The target is a bacterial four helix bundle protein.

Target sequence: MNNKGYFRFEKLEVWKDAREFVSLVYRITANFPSKERFGLVDQIRRAAVSIALNIAEGSTKGSDADFRRFLKMAQGSINEVVTGFYISLDQRFISQKAFDQVYDFSLKLNARLNALIKSLSR

Starting minibinder: SSEVEKEKAALEKIREQIIADDDAESDKLLKELAAAESVQDVISVSKKLLAAPDTFDAAMIEYHKKMAPLN

This is the structural model for those sequences.
Amino acid sequence: MNNKGYFRFEKLEVWKDAREFVSLVYRITANFPSKERFGLVDQIRRAAVSIALNIAEGSTKGSDADFRRFLKMAQGSINEVVTGFYISLDQRFISQKAFDQVYDFSLKLNARLNALIKSLSR
Amino acid sequence: SSEVEKEKAALEKIREQIIADDDAESDKLLKELAAAESVQDVISVSKKLLAAPDTFDAAMIEYHKKMAPLN
Repeated sequence: MNNKGYFRFEKLEVWKDAREFVSLVYRITANFPSKERFGLVDQIRRAAVSIALNIAEGSTKGSDADFRRFLKMAQGSINEVVTGFYISLDQRFISQKAFDQVYDFSLKLNARLNALIKSLSR
Repeated sequence: SSEVEKEKAALEKIREQIIADDDAESDKLLKELAAAESVQDVISVSKKLLAAPDTFDAAMIEYHKKMAPLN
């Protein structure tokens, strides 16, 4: 389990996926009406960034239990992003195609988090 | 009055700049996140991204405080 420490995080597929997901969220929400920048857009973007941050901070913890706790917080942030995009779809701020893109990515990202959490249970 | 409309126009330009500054900062930080090569860089950039809405919200609150009495 021990590598040279500082680079364990870069090898995780989930961190690469989280970074890509943040970029996707910012790209899609850039097209929202400017009046939503104060509320809905900010909330969705904060949730997306929190996914990446929780994975990164969790990877620096000294125990697998702490890492798992942070990975579960990242999953909560995924759910918050998805909820925000359901609201966005209902308000017609995004197309069904854009929603499906985010939703499918979130399923992949959540599955990788589940796999990582399971690997840490032992 | 024309003084109120001039003040509204000036405030709208300020709002546009607040949005533009937020977009520019976000674009810069997203590039830094994509280029990050260490966990500490990811954490640092992510914390800056999380703080950006507070700056944006504070600026927008000040904008609304000035605009509301003009409407």

Every structure described here, and every gain, loss or lack of change in binding, is a computational estimate rather than a measurement.

The first mutant was I19->L + L49->H. The binder's I19, in helix 1, only grazed target S34 and R37, while its L49, in helix 2, rested against target V49. This variant was predicted to be far less able to bind than the starting design, and it could not be placed reliably on the target. A polar histidine may have been a poor partner for valine, but the two substitutions could not be separated.

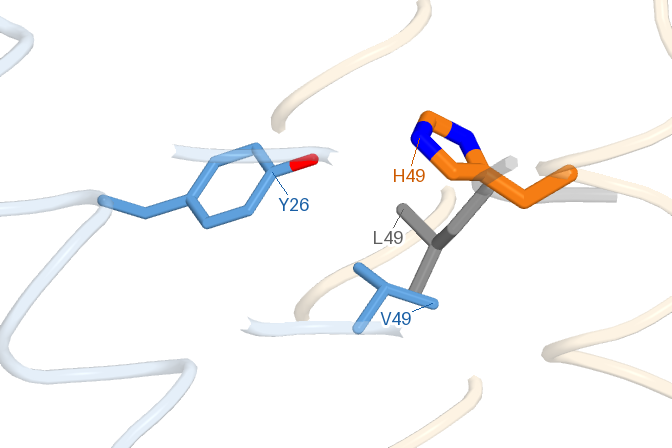
L49->H near target Y26 and V49, with the old side chain in gray, the new one in orange and target residues in blue. Each close-up shows one of several predicted models, with close polar atoms joined by dashes; some don't hold up in repeat predictions, and the text doesn't count them.

F56->H replaced a helix 2 phenylalanine that lay against target R37 and F38. By the model's reckoning, this was a much stronger binder than the starting design, and it became the parent. H56 made no consistent contact, but the binder's I18 now met target F38, and its I19 met both R37 and F38. Perhaps the smaller, more polar ring let helix 1 settle against that target loop.

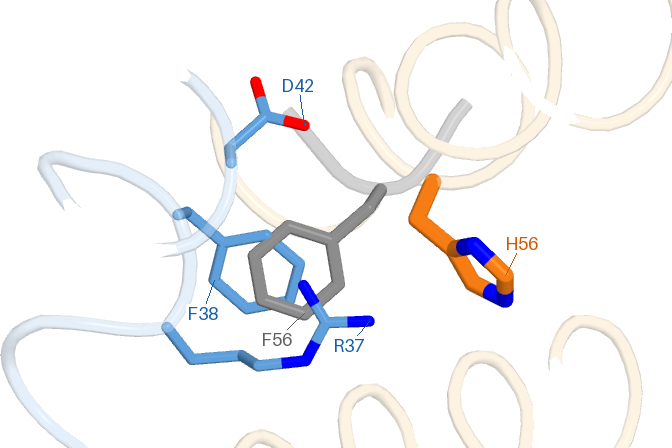
F56->H with target R37, F38 and D42.

S46->T added a methyl group to a helix 2 serine that touched target L53. The computed affinity was about the same as the parent's, so the parent stayed. Threonine reached target V49 as well as L53, but the extra contact apparently counted for little.

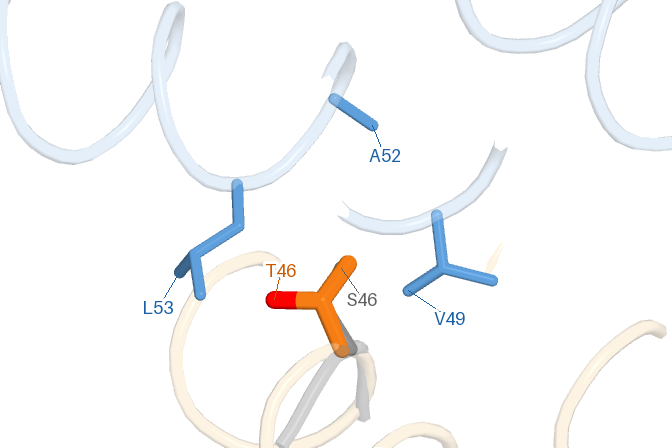
S46->T with target V49, A52 and L53.

D23->L + L33->I changed two helix 1 residues: D23 formed a salt bridge with target R37, and L33 leaned on target R19 and V22. In the prediction, this mutant engaged the target far less strongly than the parent did. No dependable binding mode emerged. Leucine could not replace the charge pair, and isoleucine, branched next to the backbone, may have fitted badly. Either could have been responsible.

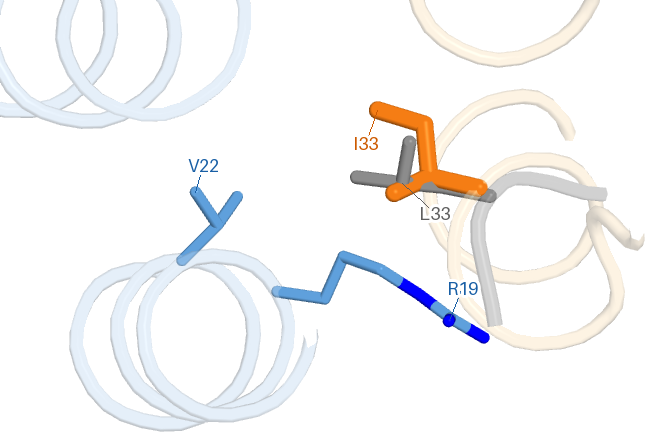
L33->I with target R19 and V22.

L49->G + M60->K altered two nonpolar helix 2 contacts, L49 with target V49 and M60 with target F38. The modelled interface bound far worse, and its arrangement was uncertain. Glycine removes the side chain and tends to destabilize helices, while lysine would have brought positive charge near target R37, so both were plausible liabilities.

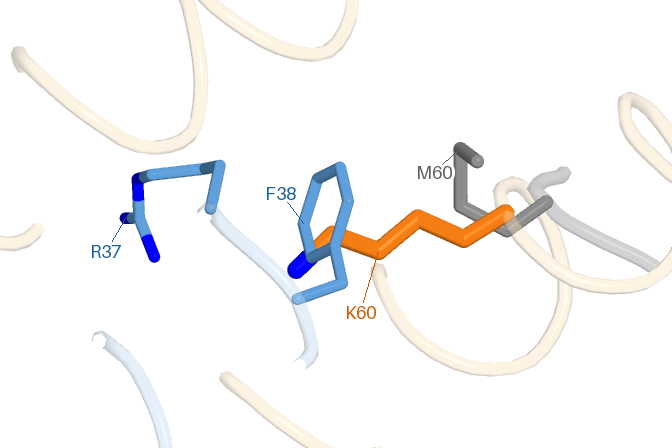
M60->K, overlaid on the parent's pose, with target R37 and F38.

V42->E put an acid in helix 2 where valine had nestled against target W15 and A56. It was expected to yield a far looser binder, and the model found no convincing way to dock it. In this parent, partly burying a charge probably cost more than any new interaction could repay.

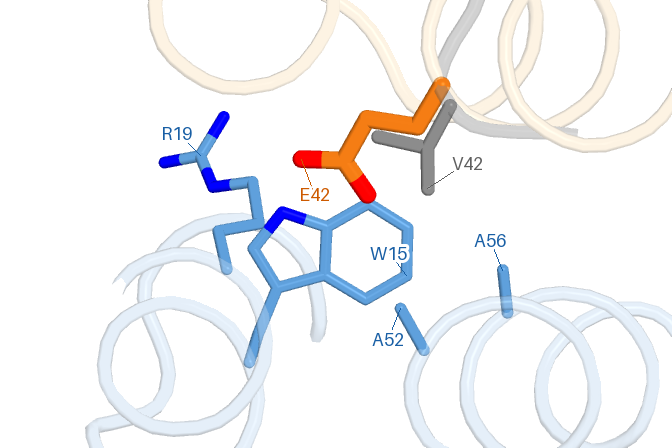
V42->E, overlaid on the parent's pose, with target W15, R19, A52 and A56.

I18->A + E37->A trimmed the binder's I18, which touched target F38, and its E37, a residue in the loop between the helices that just brushed target E10. The pair was thought to leave the binder about as able to bind as before, and it was not kept. Each alanine preserved the contact of the residue it replaced, suggesting that neither longer side chain was essential here.

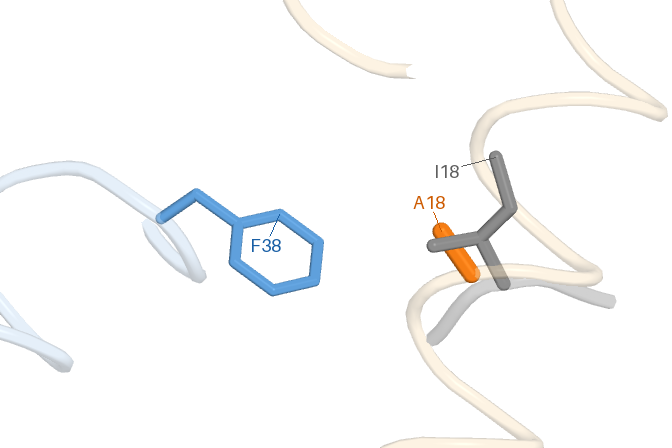
I18->A beside target F38.

Next came A36->E + L50->Y. The backbone of the binder's loop residue A36 hydrogen-bonded to target R19, and L50 in helix 2 sat against target R46 and V49. The model rated this a much weaker binder than the parent and gave it no trustworthy placement. Tyrosine may have been too bulky, or glutamate may have disturbed the loop.

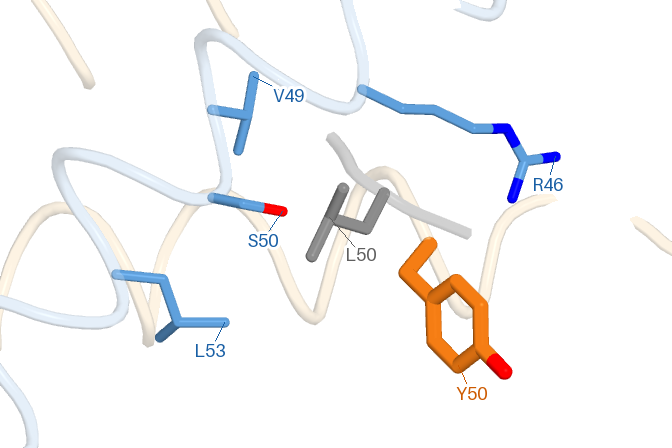
L50->Y, overlaid on the parent's pose, with target R46, V49, S50 and L53.

D23->N + V42->F neutralized the binder aspartate paired with target R37 and enlarged the valine beside target W15 and A56. The estimated affinity was essentially unchanged, and the parent was retained. N23 only skimmed target R45, whereas F42 spread across target W15, R19, A52 and A56. The binder's I19 lost target F38, and its L33 lost target V22. Either the salt bridge was dispensable or the broader aromatic contact offset these losses.

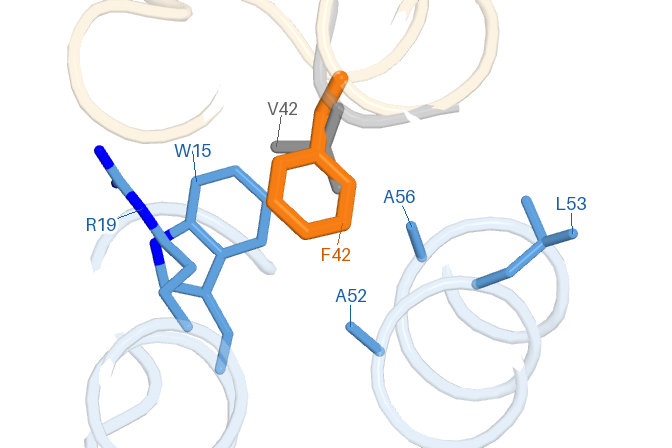
V42->F with target W15, R19, A52, L53 and A56.

V42->S + D54->A shrank that same valine and removed a helix 2 salt bridge between D54 and target R46. As modelled, the mutant engaged the target less strongly than the parent did. S42 kept target W15 but not A56, A54 had no lasting partner, and the binder's V39 came away from target T60. Thinner packing and the missing charge pair could both have contributed.

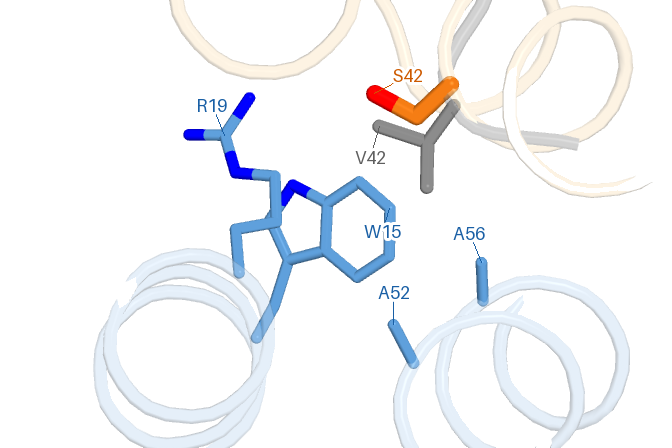
V42->S with target W15, R19, A52 and A56.

L49->M offered a more flexible side chain in place of the binder leucine facing target V49. The interface was predicted to bind no differently, so the leucine stayed. Methionine held on to V49 and also reached target Y26. Being similarly large and nonpolar, it probably did much the same job.

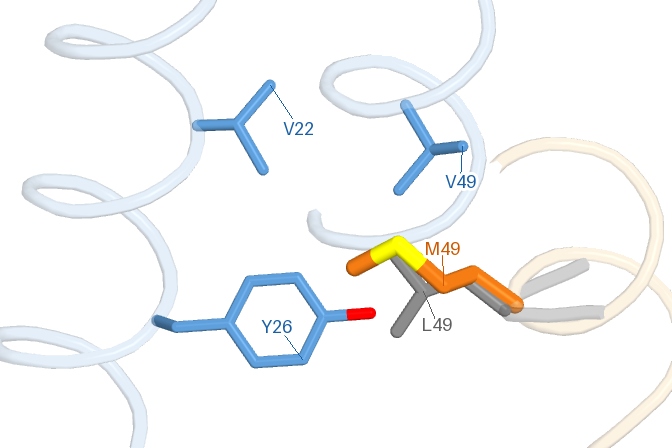
L49->M with target V22, Y26 and V49.

D22->H + V42->F replaced another helix 1 aspartate bridged to target R37, along with the valine against target W15 and A56. The calculation yielded a far looser binder. H22 lay against target R37 and F38, and F42 touched target R19, A52 and A56 but missed W15. The binder also lost the contact from L33 to target V22 and the backbone hydrogen bond from A36 to target R19. Since F42 had been tolerated alongside N23, suspicion fell on losing D22, although that was never tested alone.

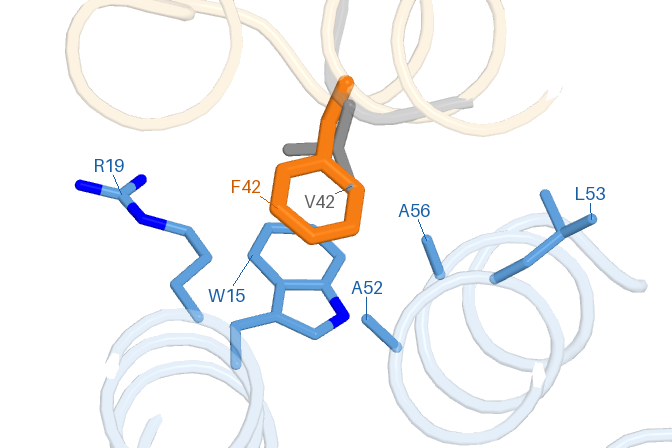
V42->F with target W15, R19, A52, L53 and A56.

I18->A + A36->G shortened the binder residue touching target F38 and the loop residue whose backbone bonded to target R19. This variant was thought to be far less able to bind. The binder shifted on the target: A18 had no regular contact, G36 only grazed target W15 and R19, and the binder's V39 lost W15. As A18 had been tolerated in another pair, glycine was the likelier cause, perhaps because it made the loop too flexible to hold the hydrogen bond.

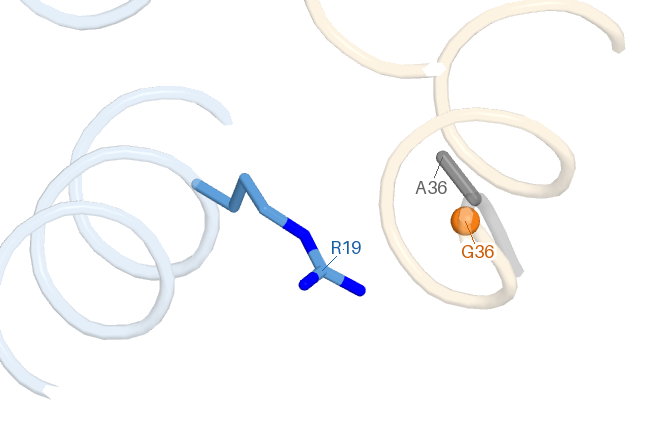
A36->G beside target R19.

A36->N + Q40->E again changed the loop alanine bonded to target R19, plus a helix 2 glutamine with no stable target contact. By the model's estimate it was a much weaker binder than the parent, with no well-defined position on the target. Asparagine could have altered the loop's shape, though the added charge at binder position 40 could not be ruled out.

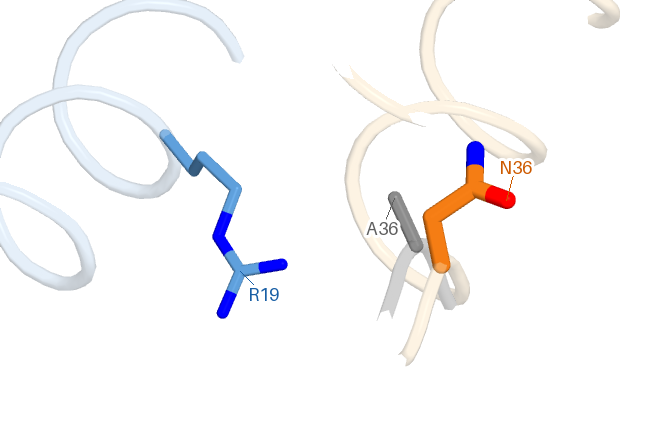
A36->N, overlaid on the parent's pose, beside target R19.

Q40->E + V42->R combined the same change to that noncontacting glutamine with a replacement for the binder valine against target W15 and A56. Predicted affinity was far lower than the parent's, and the docking was unreliable. Arginine would have put a long, positive side chain near target R19, a plausible source of repulsion, but E40 had now appeared in two poorly performing pairs and might have shared the blame.

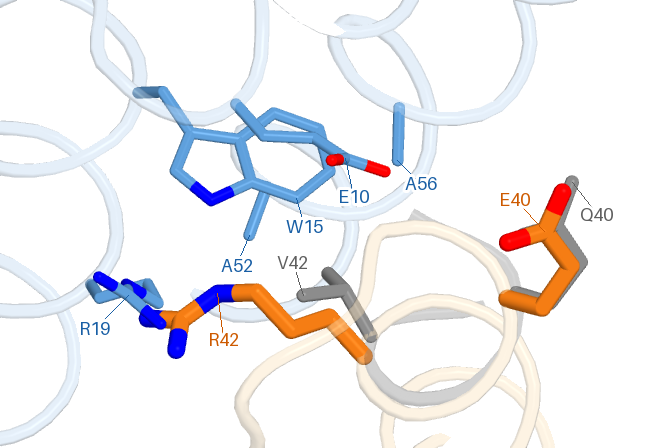
V42->R and Q40->E, overlaid on the parent's pose, with target E10, W15, R19, A52 and A56.

L49->V shortened the binder leucine resting on target V49. In the model, this mutant engaged the target far less strongly than the parent did. The new valine still touched target V49, while the binder's V42 gained target A52 and its V39 lost target T60. These small changes hardly explained so large a drop. Valine may have lacked the reach of leucine and methionine, or suited the helix less well.

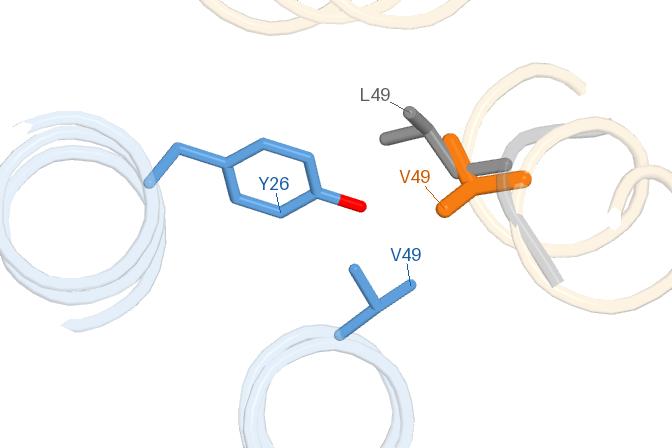
L49->V with target Y26 and V49.

V42->E + P53->L changed two helix 2 residues, the valine against target W15 and A56 and a proline against target D42 and R46. The computed interface bound better, and this mutant became the parent. The binder's E42 hydrogen-bonded to target W15 and lay along W15, R19 and A56, while its L53 covered target D42, R45 and R46. The binder's D22 gained a salt bridge to target R45, though it also came near the like charge of target D42. On target F38, the binder's H64 took up contact as I18 and I19 let go.

Because V42->E alone had done so poorly in the same parent, the leucine evidently made the difference. Replacing proline may have regularized the helix and added packing, letting the glutamate find a useful position. P53->L was not tried alone, so whether E42 itself helped remained unknown.

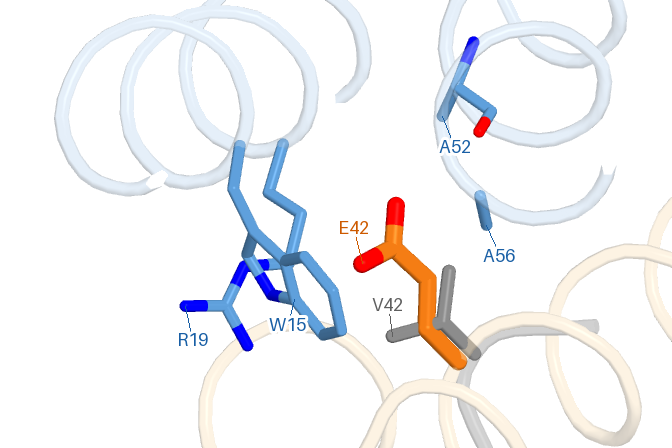
V42->E with target W15, R19, A52 and A56.

S46->T was then tried in the new parent, whose serine still touched target L53. It yielded a predicted binder equivalent to the parent and was not adopted. Threonine again added target V49, so the site appeared to have room for a methyl group without rewarding it.

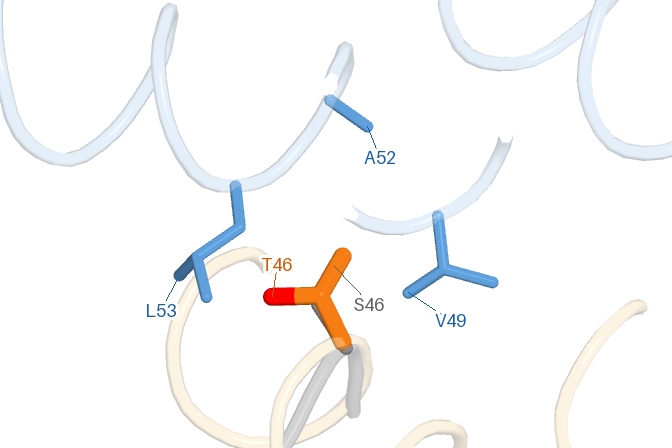
S46->T with target V49, A52 and L53.

L53->Y placed an aromatic ring where the binder's new leucine met target D42, R45 and R46. This variant was predicted to be far less able to bind, and no credible complex was obtained. The long, rigid ring probably did not fit a space that accommodated proline or leucine.

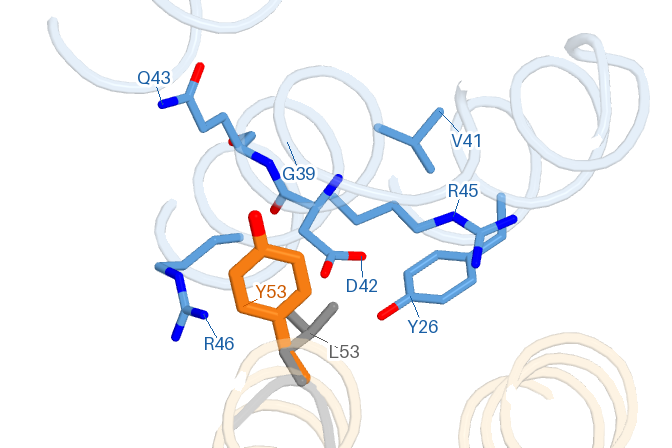
L53->Y, overlaid on the parent's pose, with target Y26, G39, V41, D42, Q43, R45 and R46.

The best design overall therefore carried F56->H + V42->E + P53->L. It was predicted to bind far better than the starting design, with a confidently modelled interface in which the binder's H56 hydrogen-bonded to target D42.

Final sequence: SSEVEKEKAALEKIREQIIADDDAESDKLLKELAAAESVQDEISVSKKLLAALDTHDAAMIEYHKKMAPLN

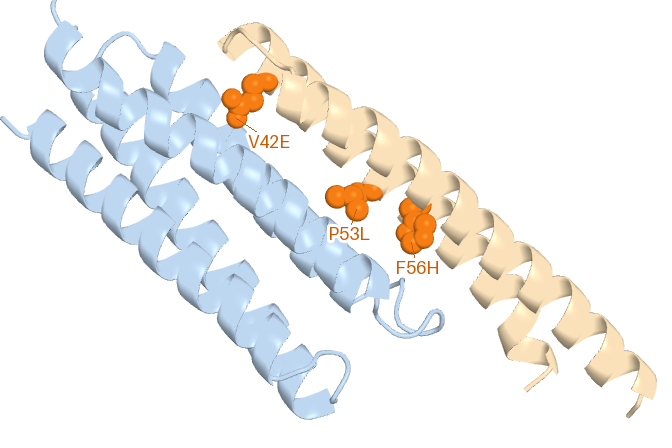
The whole final complex, with the target in pale blue, the binder in pale orange and the side chains that differ from the start as orange spheres.

Taken together, the predictions favored a binder that laid nonpolar side chains along the target's helices: V39 and I43 around target A56, L49 and L50 on target V49, L30 and L33 on target Y26 and V22, and M60 and I61 on target F38. Charge pairs accompanied this packing, with binder D22 on target R45, D23 on R37, D54 and D57 on R46, and K47 on E57. Few of these contacts were tested individually.

The clearest preferences in the binder were histidine over phenylalanine at 56, leucine or methionine rather than valine at 49, and leucine rather than tyrosine at 53. Position 46 accepted serine or threonine. Position 42, facing target W15, depended on context: valine served, phenylalanine was tolerated in one pairing, and glutamate worked only with leucine at 53. On weaker evidence from paired substitutions, the predictions also favored keeping A36, whose backbone bonded to target R19, retaining the acids at 22 and 54, and avoiding arginine at 42, histidine or glycine at 49, and tyrosine at 50.